# Reshaping a minibinder against putative peroxiredoxin-A

The target is putative peroxiredoxin-A from Saccharomycetales.

Target sequence: MAPIKRGDRFPTTDDVYYIPPEGGEPGPLELSKFVKTKKFVVVSVPGAFTPPCTEQHLPGYIKNLPRILSKGVDFVLVISQNDPFVLKGWKKELGAADAKKLVFVSDPNLKLTKKLGSTIDLSAIGLGTRSGRLALIVNRSGIVEYAAIENGGEVDVSTAQKIIAKL

Starting minibinder: QLVRTYRGAYSRYIRQFLAAPPAEQQELARGIVLESQDPEELDAGRLARIRRIRWRYENGVLYLMVEDERGRTIEFRFRLQ

Modelled complex:
Amino acid sequence: MAPIKRGDRFPTTDDVYYIPPEGGEPGPLELSKFVKTKKFVVVSVPGAFTPPCTEQHLPGYIKNLPRILSKGVDFVLVISQNDPFVLKGWKKELGAADAKKLVFVSDPNLKLTKKLGSTIDLSAIGLGTRSGRLALIVNRSGIVEYAAIENGGEVDVSTAQKIIAKL
Amino acid sequence: QLVRTYRGAYSRYIRQFLAAPPAEQQELARGIVLESQDPEELDAGRLARIRRIRWRYENGVLYLMVEDERGRTIEFRFRLQ
Repeated sequence: MAPIKRGDRFPTTDDVYYIPPEGGEPGPLELSKFVKTKKFVVVSVPGAFTPPCTEQHLPGYIKNLPRILSKGVDFVLVISQNDPFVLKGWKKELGAADAKKLVFVSDPNLKLTKKLGSTIDLSAIGLGTRSGRLALIVNRSGIVEYAAIENGGEVDVSTAQKIIAKL
Repeated sequence: QLVRTYRGAYSRYIRQFLAAPPAEQQELARGIVLESQDPEELDAGRLARIRRIRWRYENGVLYLMVEDERGRTIEFRFRLQ
């Protein structure tokens, strides 16, 4: 599958899950309820608690969440293969438990990630197949307005600063 | 005219706002208000579009006076913790 790019429709797959802000059990996130009506940023990462995601990638999005929202973004989705309980713990570790508009989403079978064309095989270091690192801006018509896809393990083009420059 | 009070929530962002240069404070205040809103407060035009925000900080509480484009105001009070 070719990587998602500017001009593509954002896929409305099932099989993604989250724990709502009020807590409780994981439930499905119904993408069709907001794709084509909301503007959102997607940040896809290889894994919760990993040093690059934790130390280099997510802190900028947490710090800049007010700026991102102020530029007309309704919310930011952080997507990884990890289960919703791991993601909840990671969000707390990042100091972002009260950030309602930064939503951590589990793609446990990589169904969404495969539609985005962004799987990465990290089996050599024990992580298995994961979501590759990227960031997207999706407009209120469900179209990808900007796609920043990392080429390798670095945090370079998908930073909050780079995304803010395109909002 | 409504008042919304938050006790300890969003303290990271409130401190960021207070430490920011004046040129950035309006944008940050706007983002903090948007972060704090429930969807129903934005839905149906209750706080349709923010026209401007004025602020003051007293005794550990950040006050944001938010005016929408219809002239309605909501006061947000963020008590730091």

All structures and binding changes described here are computed predictions, not laboratory observations.

## The binder's first two helices

The first mutant is p.Arg12Tyr/p.Arg30Gln. Binder Arg12 rests against target Ile62 and Gly95 and hydrogen-bonds to the backbone of Leu94 and Gly95, while Arg30 touches target Ser70. Carrying this pair, the binder is predicted to bind far worse than its parent (the best design so far). No reliable binding arrangement emerges. Losing arginine's hydrogen-bond donors may matter, but either substitution could be responsible.

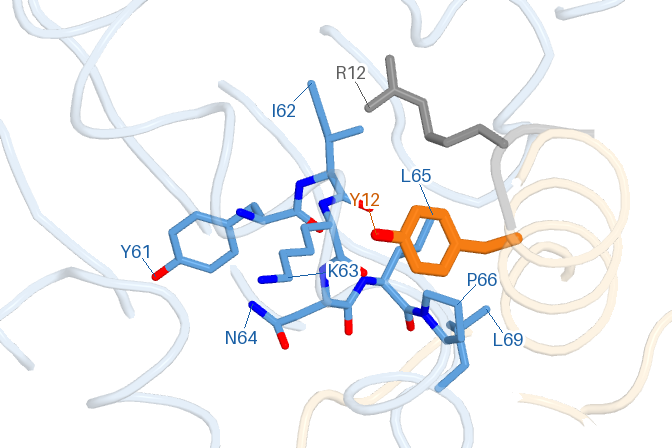
p.Arg12Tyr overlaid on the parent's pose near target Ile62, Leu65 and Pro66, with the old side chain gray, the new one orange and target residues blue. In every panel, a dashed line is a polar contact in that particular model; a bond that most other predictions lack is treated as absent in the text.

In p.Arg12Leu/p.Ser36Pro, Arg12 changes along with Ser36, whose backbone bonds to target Lys100. The computed result is much weaker binding, with no dependable placement. Leucine's side chain cannot hydrogen-bond and proline tends to distort helices, so both are suspects.

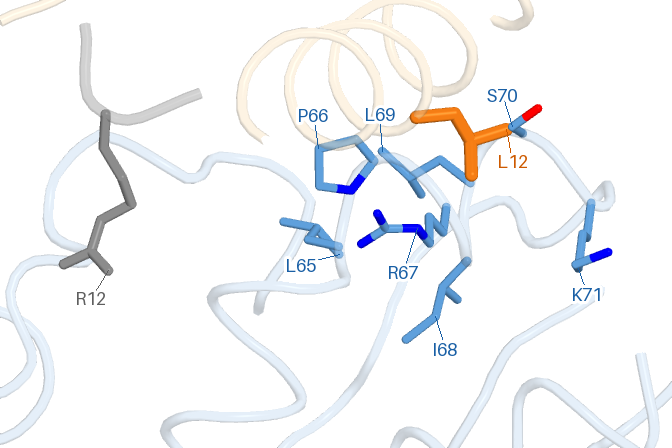
p.Arg12Leu overlaid on the parent's pose, with target Leu65 through Lys71.

Next comes p.Tyr6Arg/p.Leu28Phe. Binder Tyr6 has no lasting target contact, and Leu28 leans on target Arg67. This mutant looks like an improvement in predicted binding and becomes the parent. Phe28 reaches both Pro66 and Arg67, and binder Ala9 gains hydrogen bonds to target Gly95 and Asp98, though Tyr10 and Arg12 lose contacts. Arg6 sits near the like-charged target Lys100, so the ring's broader coverage is the more plausible benefit, although neither substitution is tested alone.

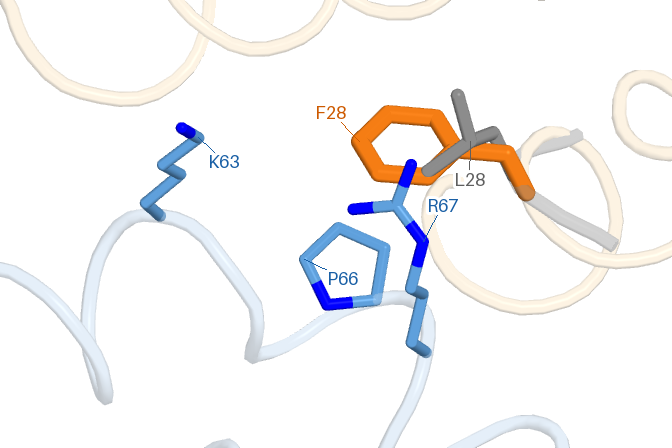
p.Leu28Phe beside target Lys63, Pro66 and Arg67.

## Along helix 2 and its surroundings

The p.Gly31Gln/p.Glu35Ile mutant alters two positions in helix 2. Gly31 grazes target Pro66, Leu69 and Ser70. Glu35 lies against target Leu65, Leu69 and Ala99 through Lys101, bonding to the backbone of both lysines. Once these substitutions are introduced, the design becomes a far weaker binder in the model, without a credible pose. Glutamine may crowd the space over glycine, and isoleucine cannot supply glutamate's side-chain bonds.

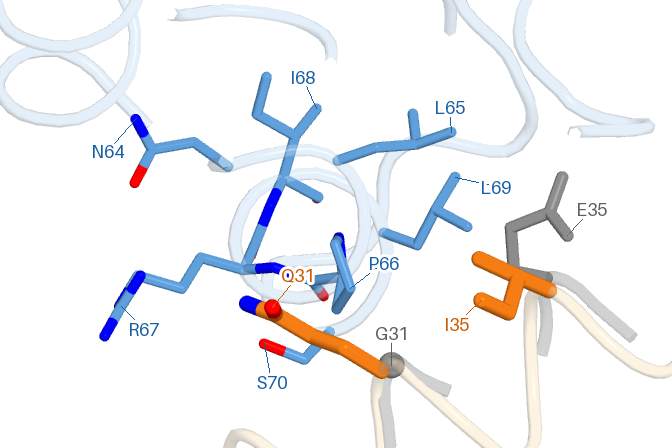
p.Gly31Gln/p.Glu35Ile overlaid on the parent's pose, with target Asn64 through Ser70.

With p.Gln16Glu/p.Gly31Arg, that glycine changes alongside Gln16, which touches target Lys63 and bonds to its backbone. If both are engineered in, the target is expected to find the binder a much looser partner. Its placement is again uncertain. Two failures with large residues at position 31 suggest little room there, though glutamate also lacks the amide donor of Gln16.

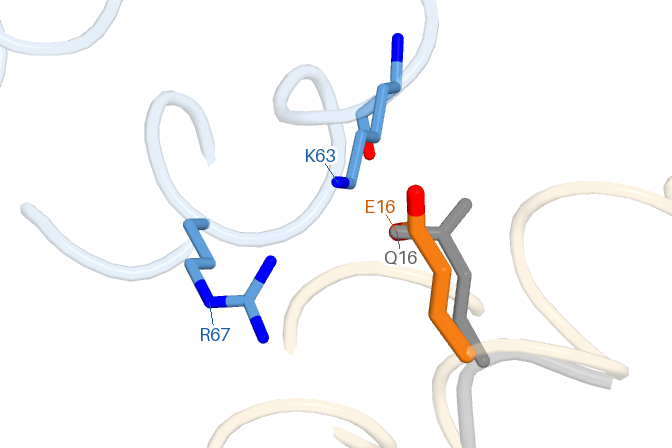
p.Gln16Glu overlaid on the parent's pose near target Lys63 and Arg67.

In p.Leu34Gly/p.Asp43Gln, the outgoing Leu34 contacts target Leu69 and bonds through its backbone to Lys101, while Asp43 only brushes target Lys38. This pair sharply weakens predicted affinity, and no convincing complex forms. Glycine may both remove a hydrophobic contact and loosen the helix, but its effect is not isolated.

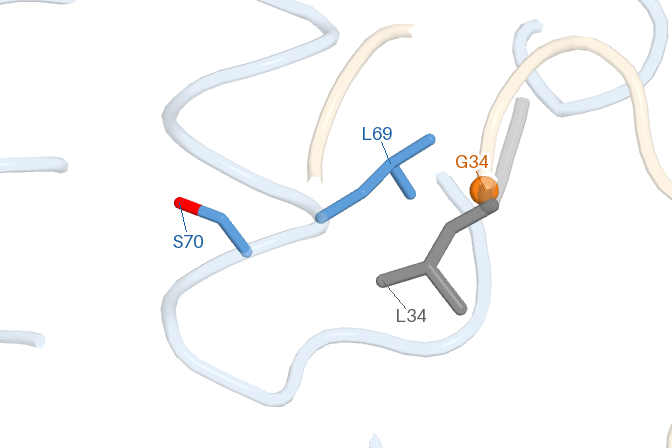
p.Leu34Gly overlaid on the parent's pose beside target Leu69 and Ser70.

The p.Arg6Val/p.Glu27Arg mutant replaces Arg6, near target Lys100, and Glu27, which forms a salt bridge with target Lys71. Carrying both, the binder is predicted to bind far worse than the parent, with no trustworthy pose. Reversing the charge opposite Lys71 probably costs more than any relief near Lys100 returns.

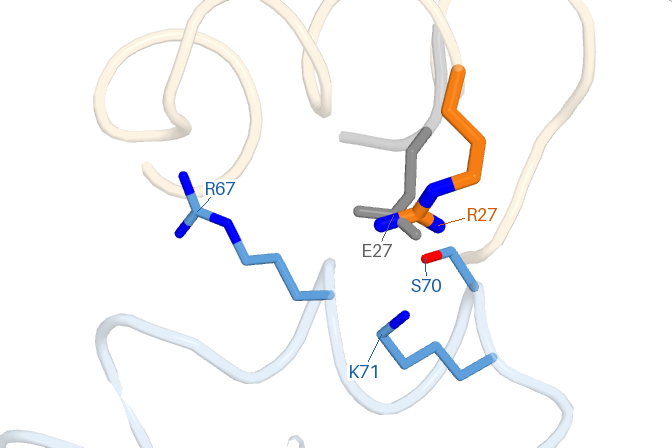
p.Glu27Arg overlaid on the parent's pose near target Arg67, Ser70 and Lys71.

## The lysine-bearing loop and the interface edges

The single substitution p.Glu35Asn shortens and neutralizes the side chain that bonds to the backbone of target Lys100 and Lys101. The calculation gives tighter binding, and this mutant becomes the parent. Asn35 keeps both bonds and adds one to the backbone of target Asp98. An amide can donate as well as accept hydrogen bonds, which likely suits this loop. Elsewhere, binder Arg12 regains target Ile62 and Tyr13 meets Asp98, while Ala9 and Ser36 lose hydrogen bonds.

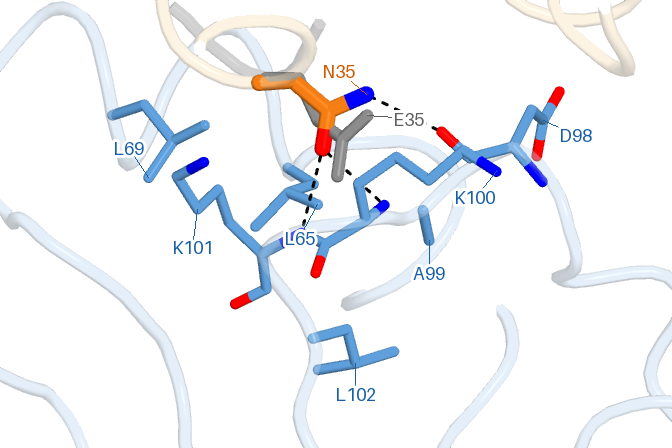
p.Glu35Asn among target Leu65, Leu69 and Asp98 through Leu102.

In p.Arg12Lys/p.Glu27Arg, the outgoing Arg12 touches target Ile62 and bonds to the Gly95 backbone, while Glu27 engages target Ser70 and Lys71. The mutant looks like a large step backward in predicted binding and has no settled position. Keeping a positive charge at 12 does not preserve the complex, though the repeated charge reversal at 27 could be enough to explain the loss.

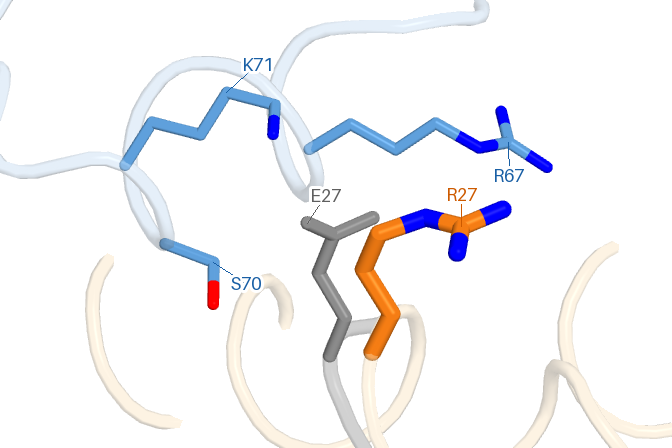
p.Glu27Arg overlaid on the parent's pose, with target Arg67, Ser70 and Lys71.

The p.Asn35Phe/p.Gln37Glu mutant replaces the loop-binding Asn35 and Gln37, whose backbone bonds to target Lys101. With these in place, the design becomes a much weaker binder in the model. Glu37 retains its bond, but Phe35 merely rests on target Leu65 and Ala99. Losing asparagine's hydrogen bonds is the likely cost, consistent with the earlier mutant containing isoleucine here.

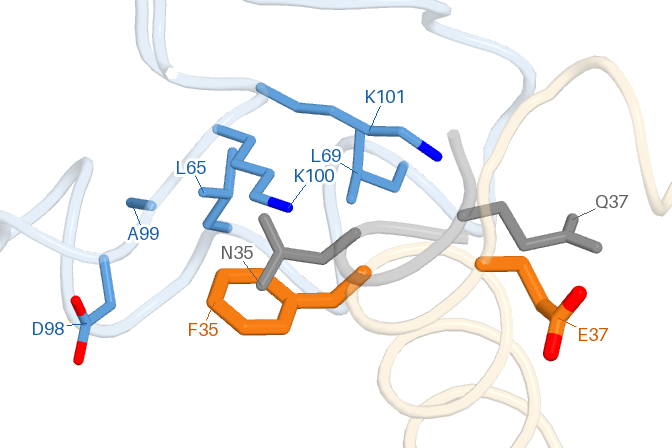
p.Asn35Phe/p.Gln37Glu near target Leu65, Leu69 and Asp98 through Lys101.

Next is p.Asp38Glu/p.Arg46Phe, in the loop after helix 2 and in helix 3. Neither old residue has a persistent target contact in the parent. If both substitutions are made, the target is expected to find a tighter partner, and this mutant becomes the parent. The new side chains make no lasting target contact either. Binder Ser11 gains a backbone hydrogen bond to target Asp98, but the contacts do not explain how the substitutions help.

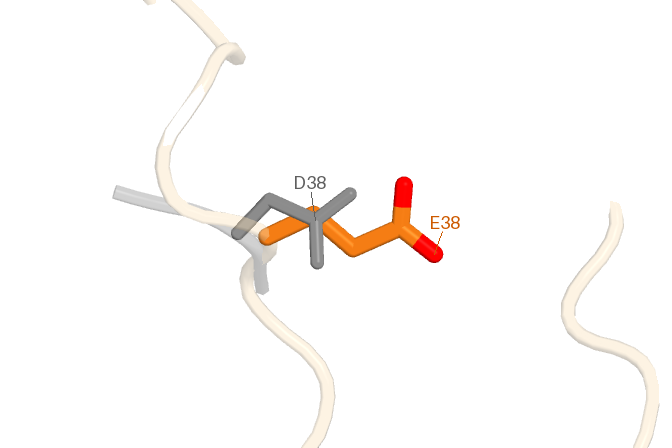
p.Asp38Glu, with no target residue close enough to draw.

## The aromatic residues around target Pro66

In p.Tyr13Trp/p.Gln16Asp, the outgoing Tyr13 bonds to the backbone of target Ile62 and nestles against Ile62, Pro66, Asp98 and Ala99, while Gln16 bonds to the Lys63 backbone. This pair weakens predicted affinity. Trp13 keeps the hydrogen bond but trades its packing against Ile62 and Asp98 for Leu65. Asp16 forms a salt bridge with Lys63 instead of the backbone bond, which apparently fails to offset what is lost.

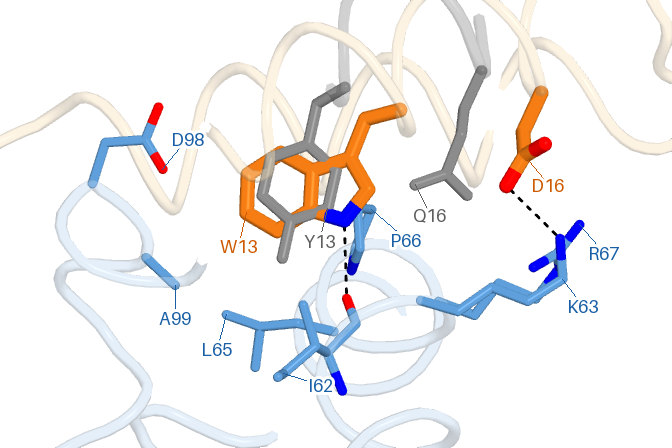
p.Tyr13Trp/p.Gln16Asp near target Ile62, Lys63, Pro66 and Asp98.

The p.Phe28Tyr substitution adds a hydroxyl to the ring covering target Pro66 and Arg67. Carrying it, the binder is predicted to bind worse than the parent. Tyr28 keeps both contacts and even bonds to the backbone of target Lys63, so contacts alone do not explain the decline. Stripping water from the hydroxyl may cost more than the bond repays.

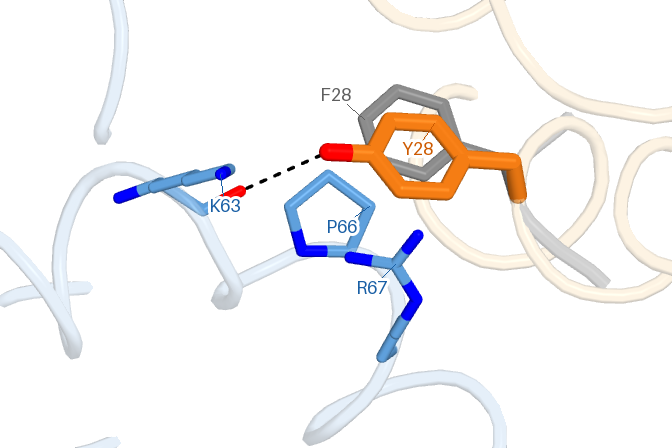
p.Phe28Tyr beside target Lys63, Pro66 and Arg67.

On its own, p.Tyr13Trp enlarges the ring lying between target Ile62 and Asp98. The computed outcome is weaker binding. Trp13 again shifts toward target Leu65, and binder Ser11 loses its bond to Asp98 while Arg12 loses Ile62, although Ala9 gains hydrogen bonds. The bulkier ring probably unsettles the start of helix 1.

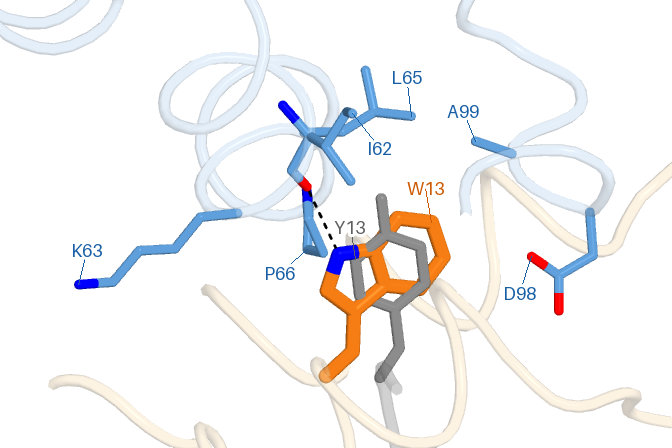
p.Tyr13Trp among target Ile62, Leu65, Pro66, Asp98 and Ala99.

The p.Tyr13Trp/p.Phe28Ile mutant changes both rings that touch target Pro66. It looks like a step backward in predicted binding. Trp13 shifts as before, and Ile28 only skims Pro66 and Arg67, despite a new salt bridge between binder Glu38 and target Lys100. Since tryptophan alone is unfavorable, isoleucine's share remains uncertain.

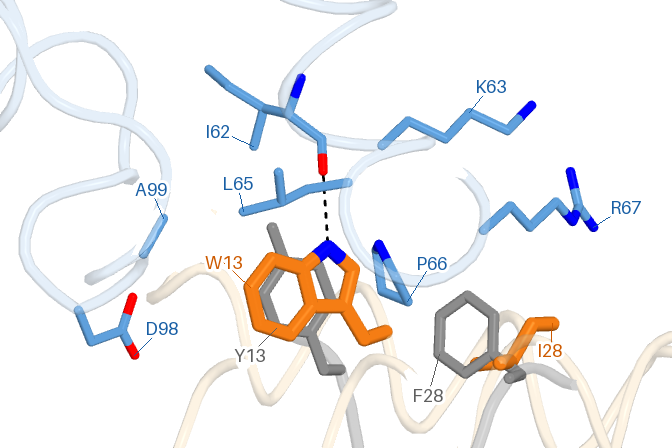
p.Tyr13Trp/p.Phe28Ile near target Ile62, Pro66, Arg67 and Asp98.

## The interface as a whole

The best design carries p.Tyr6Arg/p.Leu28Phe/p.Glu35Asn/p.Asp38Glu/p.Arg46Phe. It is predicted to bind far better than the starting design, with a confidently modelled interface.

Final sequence: QLVRTRRGAYSRYIRQFLAAPPAEQQEFARGIVLNSQEPEELDAGFLARIRRIRWRYENGVLYLMVEDERGRTIEFRFRLQ

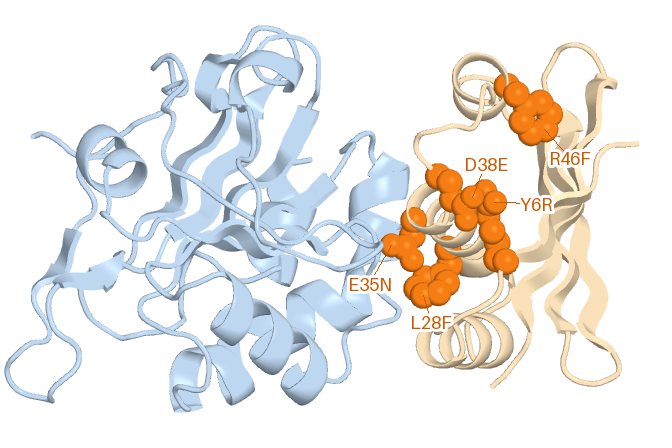
The final complex, with the target pale blue, the binder pale orange and side chains differing from the start as orange spheres.

The predictions favor a binder that covers the target's helical surface from Ile62 to Lys71 and hydrogen-bonds to the backbone of the neighboring loop. The clearest preferences come from single substitutions: a small amide at binder position 35 for target Asp98 through Lys101, tyrosine over tryptophan at 13, and phenylalanine over tyrosine at 28, against target Pro66 and Arg67.

Paired substitutions more tentatively support keeping binder Arg12 and Gln16 for their bonds to the target backbone, Leu34 against target Leu69, and an acid at 27 facing target Lys71. Glu24, never varied, supplies another salt bridge, to target Arg67. The predictions argue against bulk at 31, positive charge at 27, hydrophobic side chains at 35, and glycine or proline near the end of helix 2.